# Shaping a minibinder for the response regulator RR06

The target is the response regulatory domain of RR06, from Streptococcus pneumoniae serotype 2.

Target sequence: NILVADDEEMIREGIAAFLTEEGYHVIMAKDGQEVLEKFQDLPIHLMVLDLMMPRKSGFEVLKEINQKHDIPVIVLSALGDETTQSQVFDLYADDHVTKPFSLVLLVKRIKALI

The starting design is a helical minibinder of 79 residues: PSEFADQLREIIDLAKKRDRRVPIELRFAIKQMEAEKGDGDERLNELIREMANLIEKLEKGDEKEIEEAIEKLEEAISQ

Structure prediction before any mutation:
């Protein structure tokens, strides 16, 4: 199961459709609280996470998940979002992908981690 | 424009190999561009038109038409 967490519906649904075509089971979350709820309900094997989600930031989510789970995380970032967030990406995330991105690139990164 | 360059380069590489995933990639790229497009953004409009043309040729065209559609998209990217 792959969790895709992004508050932008177009990104979230595009990733989910493509990963489903590649044979993965995809779980979607639109904010950080949903991410935590899905981790309680389902076994998650990789997370694609946008750090700029409402309610509970991807930062807080990433820290909480890393304390309890040992799964690979790919972080989605916007251009120009490099300063403090880049340092945290290096400490907690296994890889990062800059928006806009190709879906094949994302799948290649996922395959390299699982 | 330049923010889409890496995405479009990957799509072109896949199209030259006739990868079955190219139509999905093109549709995703079109949606990302439409979200950022302003009125009268002719460069994004041209990229969208050439990507849509390539989708059509991949589905219905012969190899010559596919090659021409790839070349037109590459040309549009280079501007």
């Amino acid at each position: 199961n792959i969790l895709v967490a992004d508050d932008e519906e177009m990104i979230r649904e595009g990733i989910a459709a493509f990963l489903t075509e590649e044979g993965y089971h995809v779980i979607m979350a639109k904010d950080g609280q949903e991410v935590l709820e899905k981790f309680q309900d389902l076994p998650i094997h990789l997370m694609v996470l946008d750090l700029m989600m409402p309610r509970k930031s991807g930062f807080e989510v990433l820290k909480e998940i890393n304390q309890k789970h040992d799964i690979p995380v790919i972080v989605l970032s916007a251009l120009g979002d490099e300063t403090t967030q880049s340092q945290v990406f290096d400490l907690y995330a296994d890889d990062h992908v800059t928006k806009p991105f190709s879906l094949v690139l994302l799948v290649k990164r996922i395959k390299a981690l699982i | 424009p330049s923010e889409f360059a890496d995405q479009l380069r990957e799509i072109i590489d896949l199209a030259k190999k006739r990868d079955r995933r190219v139509p999905i990639e093109l549709r995703f790229a079109i949606k990302q561009m439409e979200a950022e497009k302003g009125d009268g953004d002719e460069r994004l409009n041209e990229l969208i038109r050439e990507m849509a043309n390539l989708i059509e040729k991949l589905e219905k065209g012969d190899e010559k038409e596919i090659e021409e559609a790839i070349e037109k998209l590459e040309e549009a990217i280079s501007q």

The site on the target combines helix residues, including Met10, Ile11, Phe18, Leu103 and Val104, with a loop that carries Pro100, Phe101 and Ser102. It also holds charged residues, such as Glu22 and Lys108. The binder faces it mainly with its first two helices.

All structures and binding outcomes here are computed, not measured. Each mutant is compared with the parent sequence, meaning the best design up to that point.

## 1. E25D and F28L

Does the E25D, F28L mutant bind more tightly than the parent sequence? No, it is predicted to bind less tightly. In the binder's second helix, Glu25 hydrogen-bonds to the backbone of target Leu103 and Val104, while Phe28 lies against target Met10, Ile11, Gly14, Phe101 and Leu103. The smaller replacements may fall short of these partners, but the mutant cannot be placed reliably. Both edits are dropped.

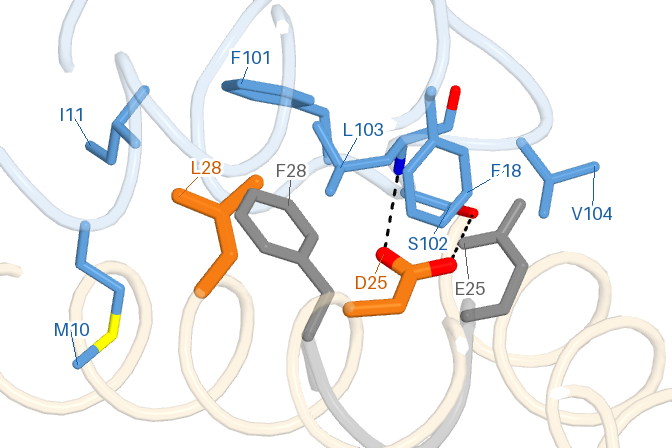
E25D and F28L near target Met10, Phe101, Leu103 and Val104, with old side chains gray, new ones orange and target residues blue. Only one of the repeated predictions is pictured each time, with dashes for its possible hydrogen bonds; some don't hold up in repeat predictions, and the text doesn't count them.

## 2. L14I and R21H

Do L14I and R21H reduce the binder's hold? Yes, the predicted hold is greatly reduced, and neither stays. Binder Leu14, in the first helix, touches target Val104. Binder Arg21, in the second, meets target Phe18 and Val104 and forms a salt bridge with Glu22. Histidine, shorter and mostly neutral, probably loses that bridge, though no dependable pose confirms it.

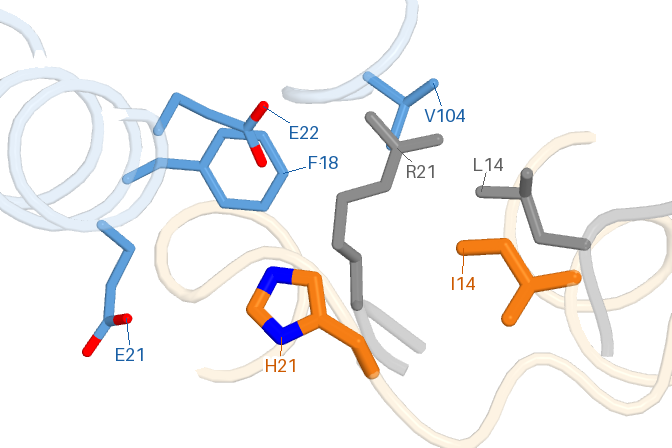
R21H and L14I laid onto the parent's pose, near target Phe18, Glu22 and Val104.

## 3. L14I, E25N and F28D

Would a mutant with L14I, E25N and F28D lose grip? Yes, its modelled grip loosens sharply, and it is discarded. Its position on the target is uncertain. Aspartate would put a charge in the nonpolar patch that binder Phe28 covers, a plausible cost, but the other edits may also contribute.

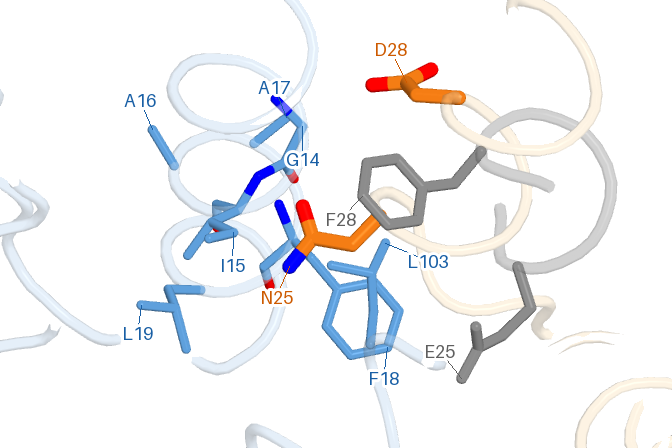
F28D and E25N laid onto the parent's pose, near target Gly14, Phe18 and Leu103.

## 4. A35R and M51L

Is the A35R, M51L mutant worth pursuing? Yes, it is predicted to bind better, and it becomes the parent sequence. Binder Ala35, in the second helix, has no lasting contact, whereas arginine reaches target Glu8 to form a salt bridge, despite the like charge of target Lys99 nearby. Binder position 51, in the third helix, has no steady partner either way. The bridge is the likelier cause, but neither edit is tested alone.

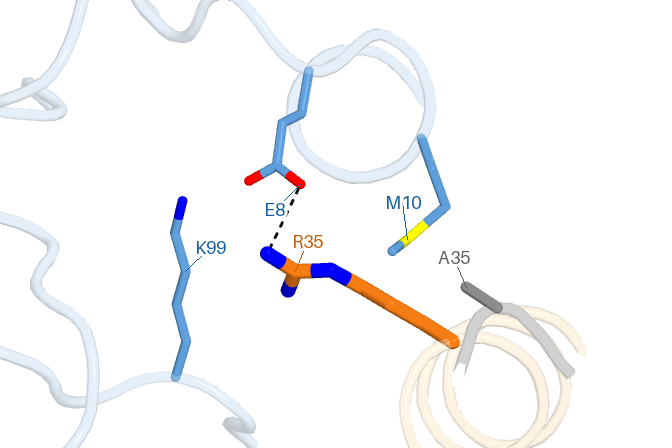
A35R with target Glu8, Met10 and Lys99.

## 5. E10D, Q32F and E36L

Do E10D, Q32F and E36L make binding tighter? No, predicted binding is far weaker, so the parent sequence stands. Binder Glu10, in the first helix, rests on target Leu105. In the second, Glu36 has no steady contact, while Gln32 touches target Met10 and Pro100 and hydrogen-bonds to the Phe101 backbone. A phenylalanine side chain cannot make that bond, which may matter, but the mutant has no trustworthy pose.

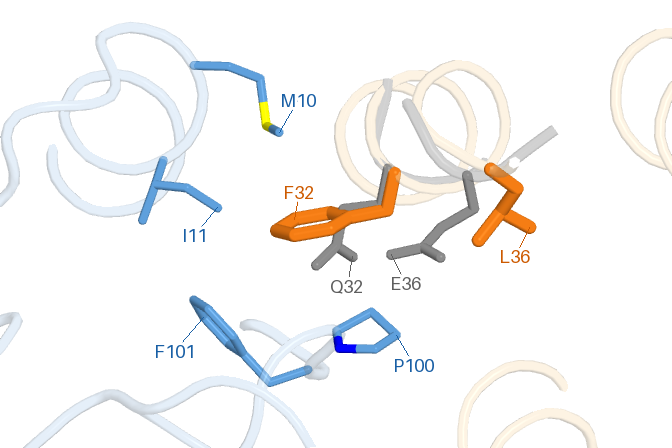
Q32F and E36L laid onto the parent's pose, near target Met10, Pro100 and Phe101.

## 6. Q7L and E25S

Do Q7L and E25S weaken the hold? Yes, the computed hold is reduced, and both are left behind. In the binder's first helix, Leu7 lies along target Pro100 to Ser102 but lacks glutamine's hydrogen bond to the Phe101 backbone. Binder Ser25 only grazes the target, giving up glutamate's bonds to Ser102, Leu103 and Val104. The lost hydrogen bonds probably explain the decline.

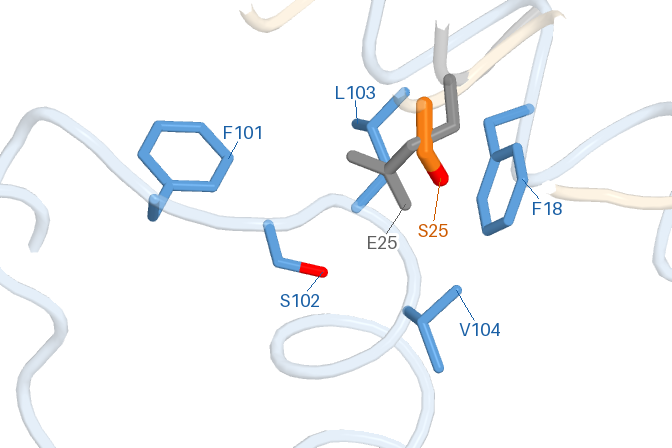
E25S with target Ser102, Leu103 and Val104.

## 7. D6A, R21K and V22A

Would D6A, R21K and V22A cost the binder grip? No, its grip is expected to tighten, and all three are carried forward. Binder Lys21 keeps arginine's contact with target Phe18 and its salt bridge to Glu22, and also touches target Glu21. Binder Leu14 now meets Phe18 too. Before and after, binder position 6 only brushes target Leu105, and position 22 has no steady contact. No single edit can claim the gain.

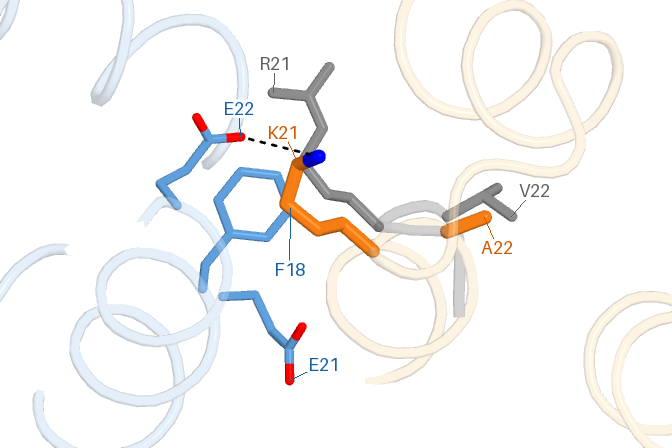
R21K and V22A with target Phe18, Glu21 and Glu22.

## 8. K21N and I24M

Is the K21N, I24M mutant worth taking further? No, it is predicted to bind far worse. Binder Asn21 loses the bridge to target Glu22. Nearby, binder Met24 keeps isoleucine's contact with target Phe18 but trades Ala17 and Glu21 for Leu103. The whole binder shifts, and its Gln7 loses the bond to target Phe101, suggesting that the original pair helps set its position.

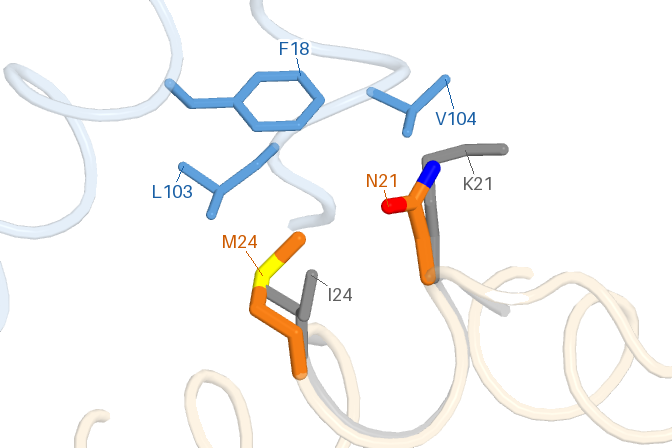
I24M and K21N near target Phe18, Leu103 and Val104, with the old binder laid onto the new pose.

## 9. E3I

Does the E3I mutant bind more tightly than the parent sequence? Yes, it is modelled as tighter, and the edit is kept. Position 3, in the binder's opening loop, touches target Pro100 with either side chain. The contacts show no difference, but isoleucine plausibly suits proline's nonpolar ring better than a charged glutamate does.

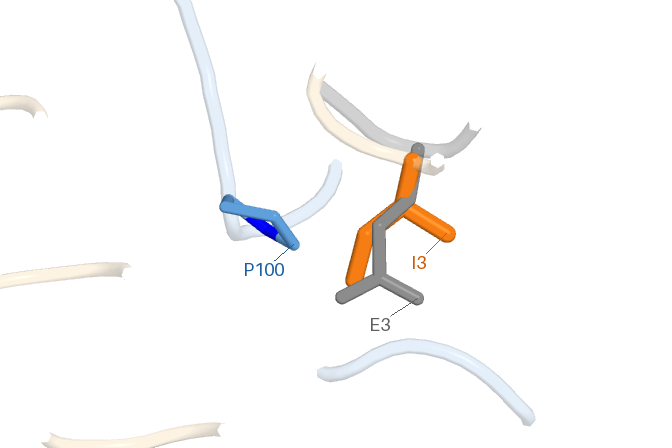
E3I with target Pro100.

## 10. K21F and Q32M

Do K21F and Q32M lessen the hold? Yes, the predicted hold falls steeply, and neither is adopted. Both new side chains keep their neighbours on the target. However, binder Phe21 cannot form the salt bridge with target Glu22, and binder Met32 loses the hydrogen bond to the target's Phe101 backbone. Filling the space seems a poor substitute for these polar links.

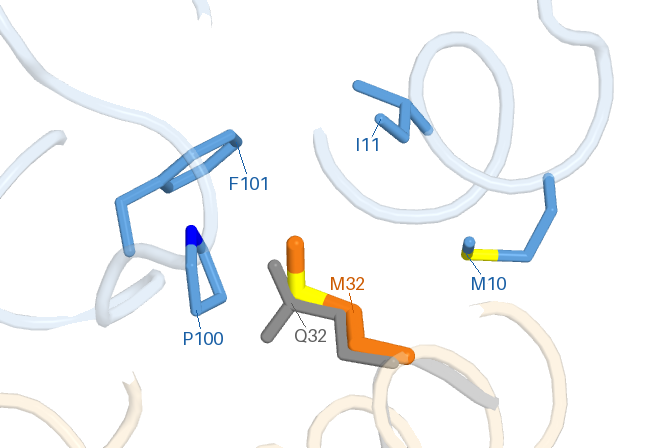
Q32M with target Met10, Pro100 and Phe101.

## 11. I3R and F4V

Would the I3R, F4V mutant lose grip? Yes, its computed grip is much looser, so it is set aside. Binder Ile3 and Phe4, the latter in the first helix, both press against target Pro100. Arg3 meets target Thr98 instead, and the smaller Val4 hardly reaches the proline. Uncovering Pro100 is a likely cause.

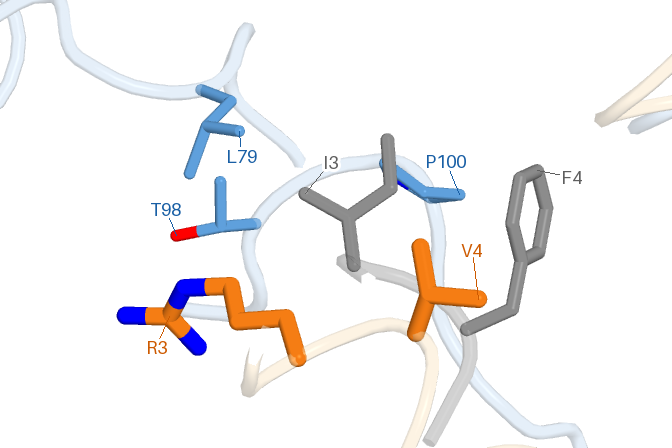
I3R and F4V with target Leu79, Thr98 and Pro100.

## 12. K37A

Is K37A worth pursuing? Not for binding, which is predicted to stay about the same, so the parent sequence remains. Position 37 lies in a binder loop, where neither lysine nor alanine makes lasting contact with the target.

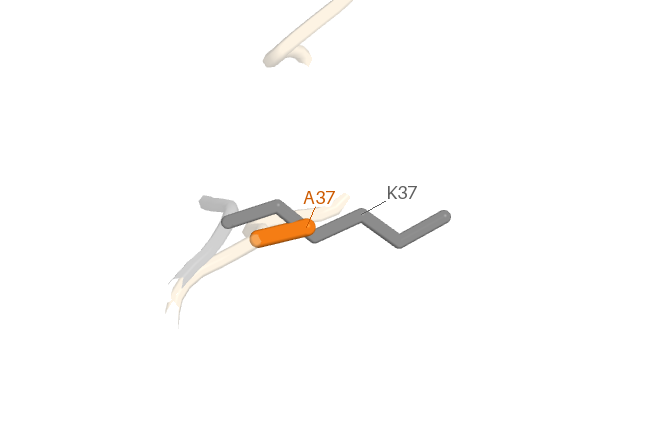
K37A, with no target residue close enough to draw.

## 13. F28W

Does F28W give tighter binding? No, modelled binding is far weaker, and phenylalanine stays. Binder Trp28 touches the same target residues and even adds a hydrogen bond to the Phe101 backbone. Yet binder Leu14 loses target Phe18 and Val104, and binder Lys21 loses target Glu21. The larger ring may prop the interface open, so it pays to look beyond the edited residue.

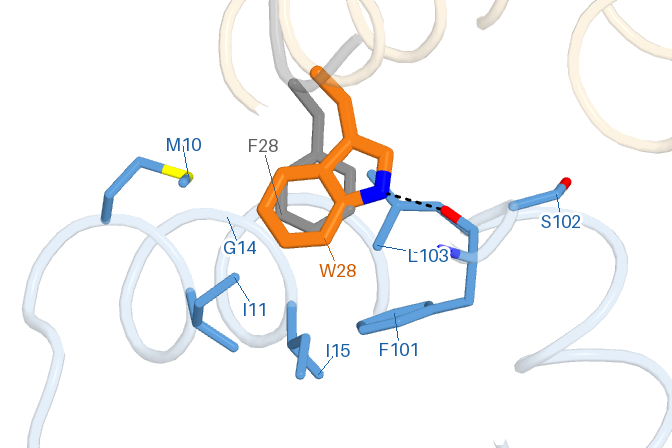
F28W with target Met10, Ile11, Gly14, Phe101 and Leu103.

## 14. F4M and R20L

Do F4M and R20L reduce the hold? Yes, a large loss is predicted, and both are dropped. Binder Phe4 sits on target Pro100, while binder Arg20, in a loop, only skims target Glu21. The aromatic ring may be important against proline, but two edits and no reliable pose leave the cause open.

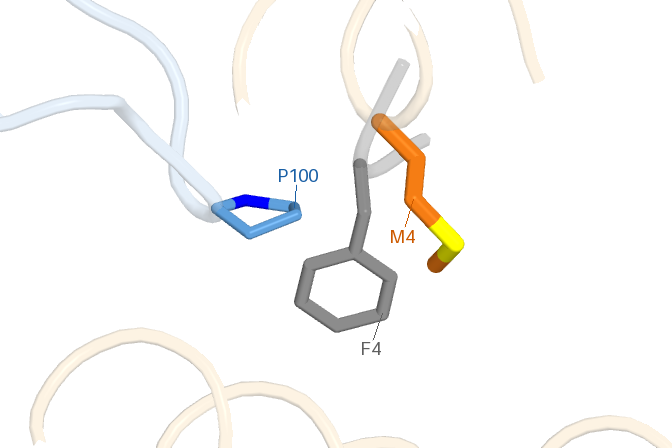
F4M with target Pro100.

## 15. Q7M, E25W and R35F

Would Q7M, E25W and R35F loosen the grip? Yes, the expected grip is far looser, and none is kept. The edits remove the groups with which binder Gln7 and Glu25 bond to the target backbone, along with the charge that pairs binder Arg35 with target Glu8. Any of these losses could matter, and the mutant's placement is unresolved.

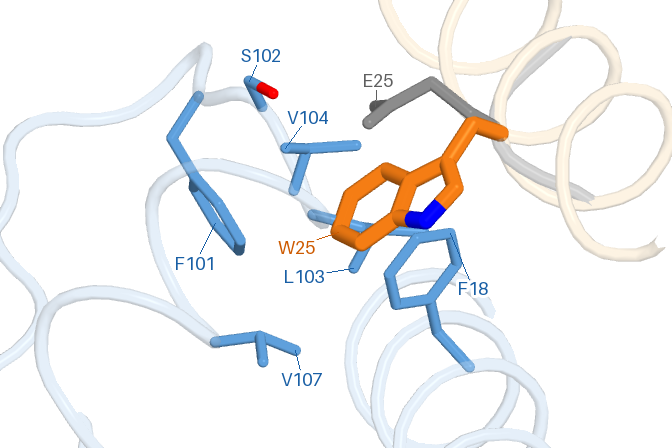
E25W laid onto the parent's pose, near target Ser102, Leu103 and Val104.

## 16. E10K, K31L and K64E

Does the E10K, K31L, K64E mutant merit keeping? No, it is predicted to bind far worse. Binder Lys10 still touches target Val104 and Leu105, but brings a positive charge near target Lys108. Binder Leu31, in the second helix, keeps lysine's contact with target Met10, though binder Phe28 and Gln32 lose theirs. Position 64, in the fourth helix, has no steady contact either way. Charge repulsion is one possible explanation.

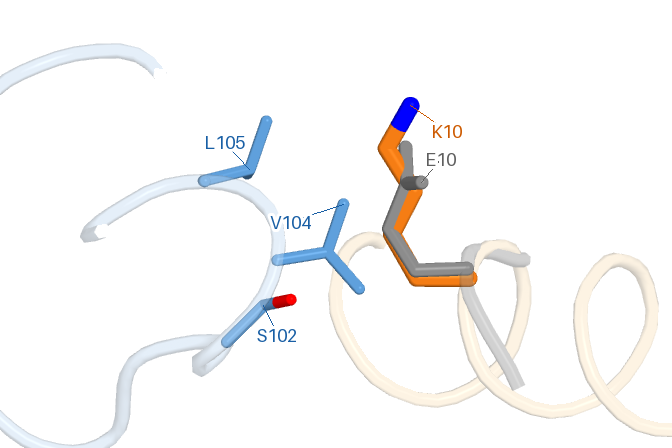
E10K with target Ser102, Val104 and Leu105.

## 17. P1S and E36M

Does the P1S, E36M mutant bind more tightly? Yes, predicted binding is tighter, and this becomes the parent sequence. At the end of the binder's second helix, Glu36 scarcely reaches target Pro100, whereas methionine settles against it. The binder's first residue has no lasting contact in either form. More nonpolar cover for Pro100 probably helps, although the edits are not separated.

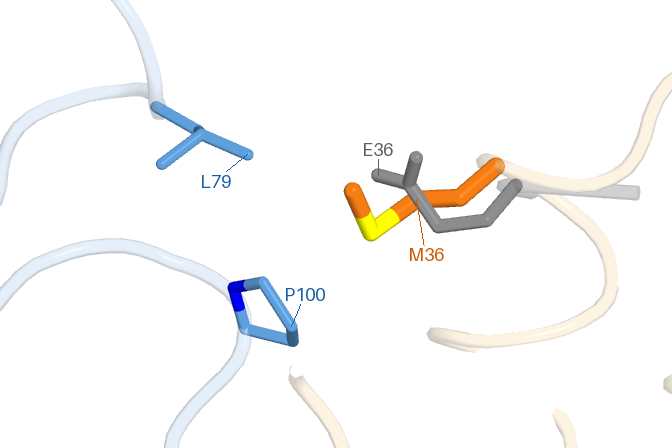
E36M with target Leu79 and Pro100.

## 18. E25T

Does E25T reduce the binder's hold? Yes, the computed hold is greatly reduced, so glutamate stays. Binder Thr25 touches target Phe18 but loses the hydrogen bonds to Ser102 and the backbone of Leu103 and Val104. Backbone NH groups at the start of a helix suit a carboxylate, and threonine appears to lack both the reach and the charge.

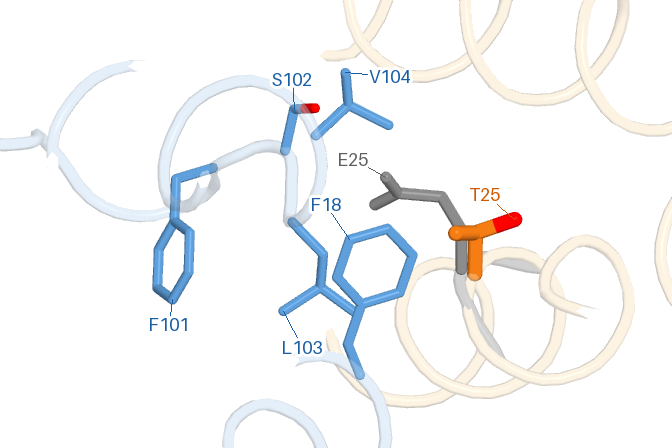
E25T with target Phe18, Ser102, Leu103 and Val104.

## 19. E10R and F28K

Would the E10R, F28K mutant lose grip? Yes, its predicted grip loosens greatly, and it is discarded. No credible pose emerges, so the reasons are inferred. Binder Lys28 would bring a charge into phenylalanine's nonpolar patch, and binder Arg10, replacing the glutamate on target Val104 and Leu105, might repel target Lys108.

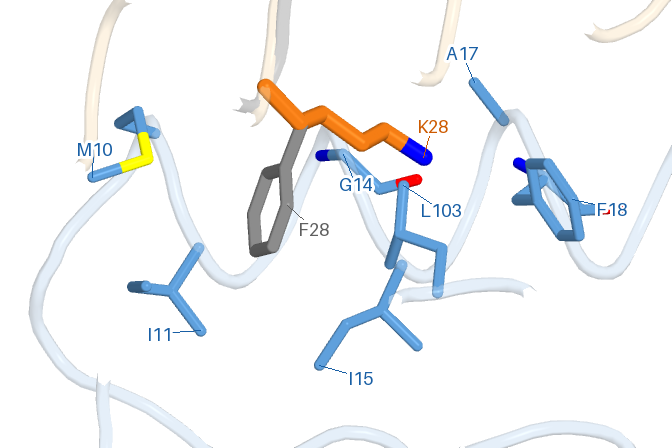
F28K laid onto the parent's pose, near target Met10, Ile11, Gly14 and Leu103.

## What the target wants

The best design is mutant 17, which carries P1S, E3I, D6A, R21K, V22A, A35R, E36M and M51L and is predicted to bind far better than the starting design.

Its sequence: SSIFAAQLREIIDLAKKRDRKAPIELRFAIKQMERMKGDGDERLNELIRELANLIEKLEKGDEKEIEEAIEKLEEAISQ

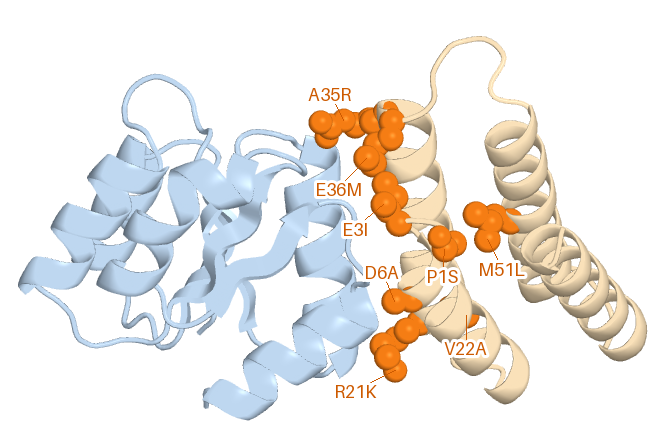
The final complex, with the target pale blue, the binder pale orange and side chains that differ from the start as orange spheres.

The predictions most clearly favor two binder residues, each tested by a single edit. Glu25 hydrogen-bonds to target Ser102 and the backbone of Leu103 and Val104. Phe28 fits the nonpolar patch around target Ile11, Gly14 and Phe101, where even tryptophan fares far worse.

They also favor nonpolar side chains around target Pro100, supplied by binder Ile3, Phe4 and Met36, though only Ile3 is tested alone. Combined edits suggest keeping binder Gln7 and Gln32 to bond with the target's Phe101 backbone, and binder Leu14 and Ile24 against target Phe18. They likewise support positive charges at binder positions 21 and 35, facing target Glu22 and Glu8.

The predictions argue against shortening binder Glu25, resizing or charging position 28, placing a positive charge near target Lys108, and trading hydrogen bonds or salt bridges for nonpolar bulk.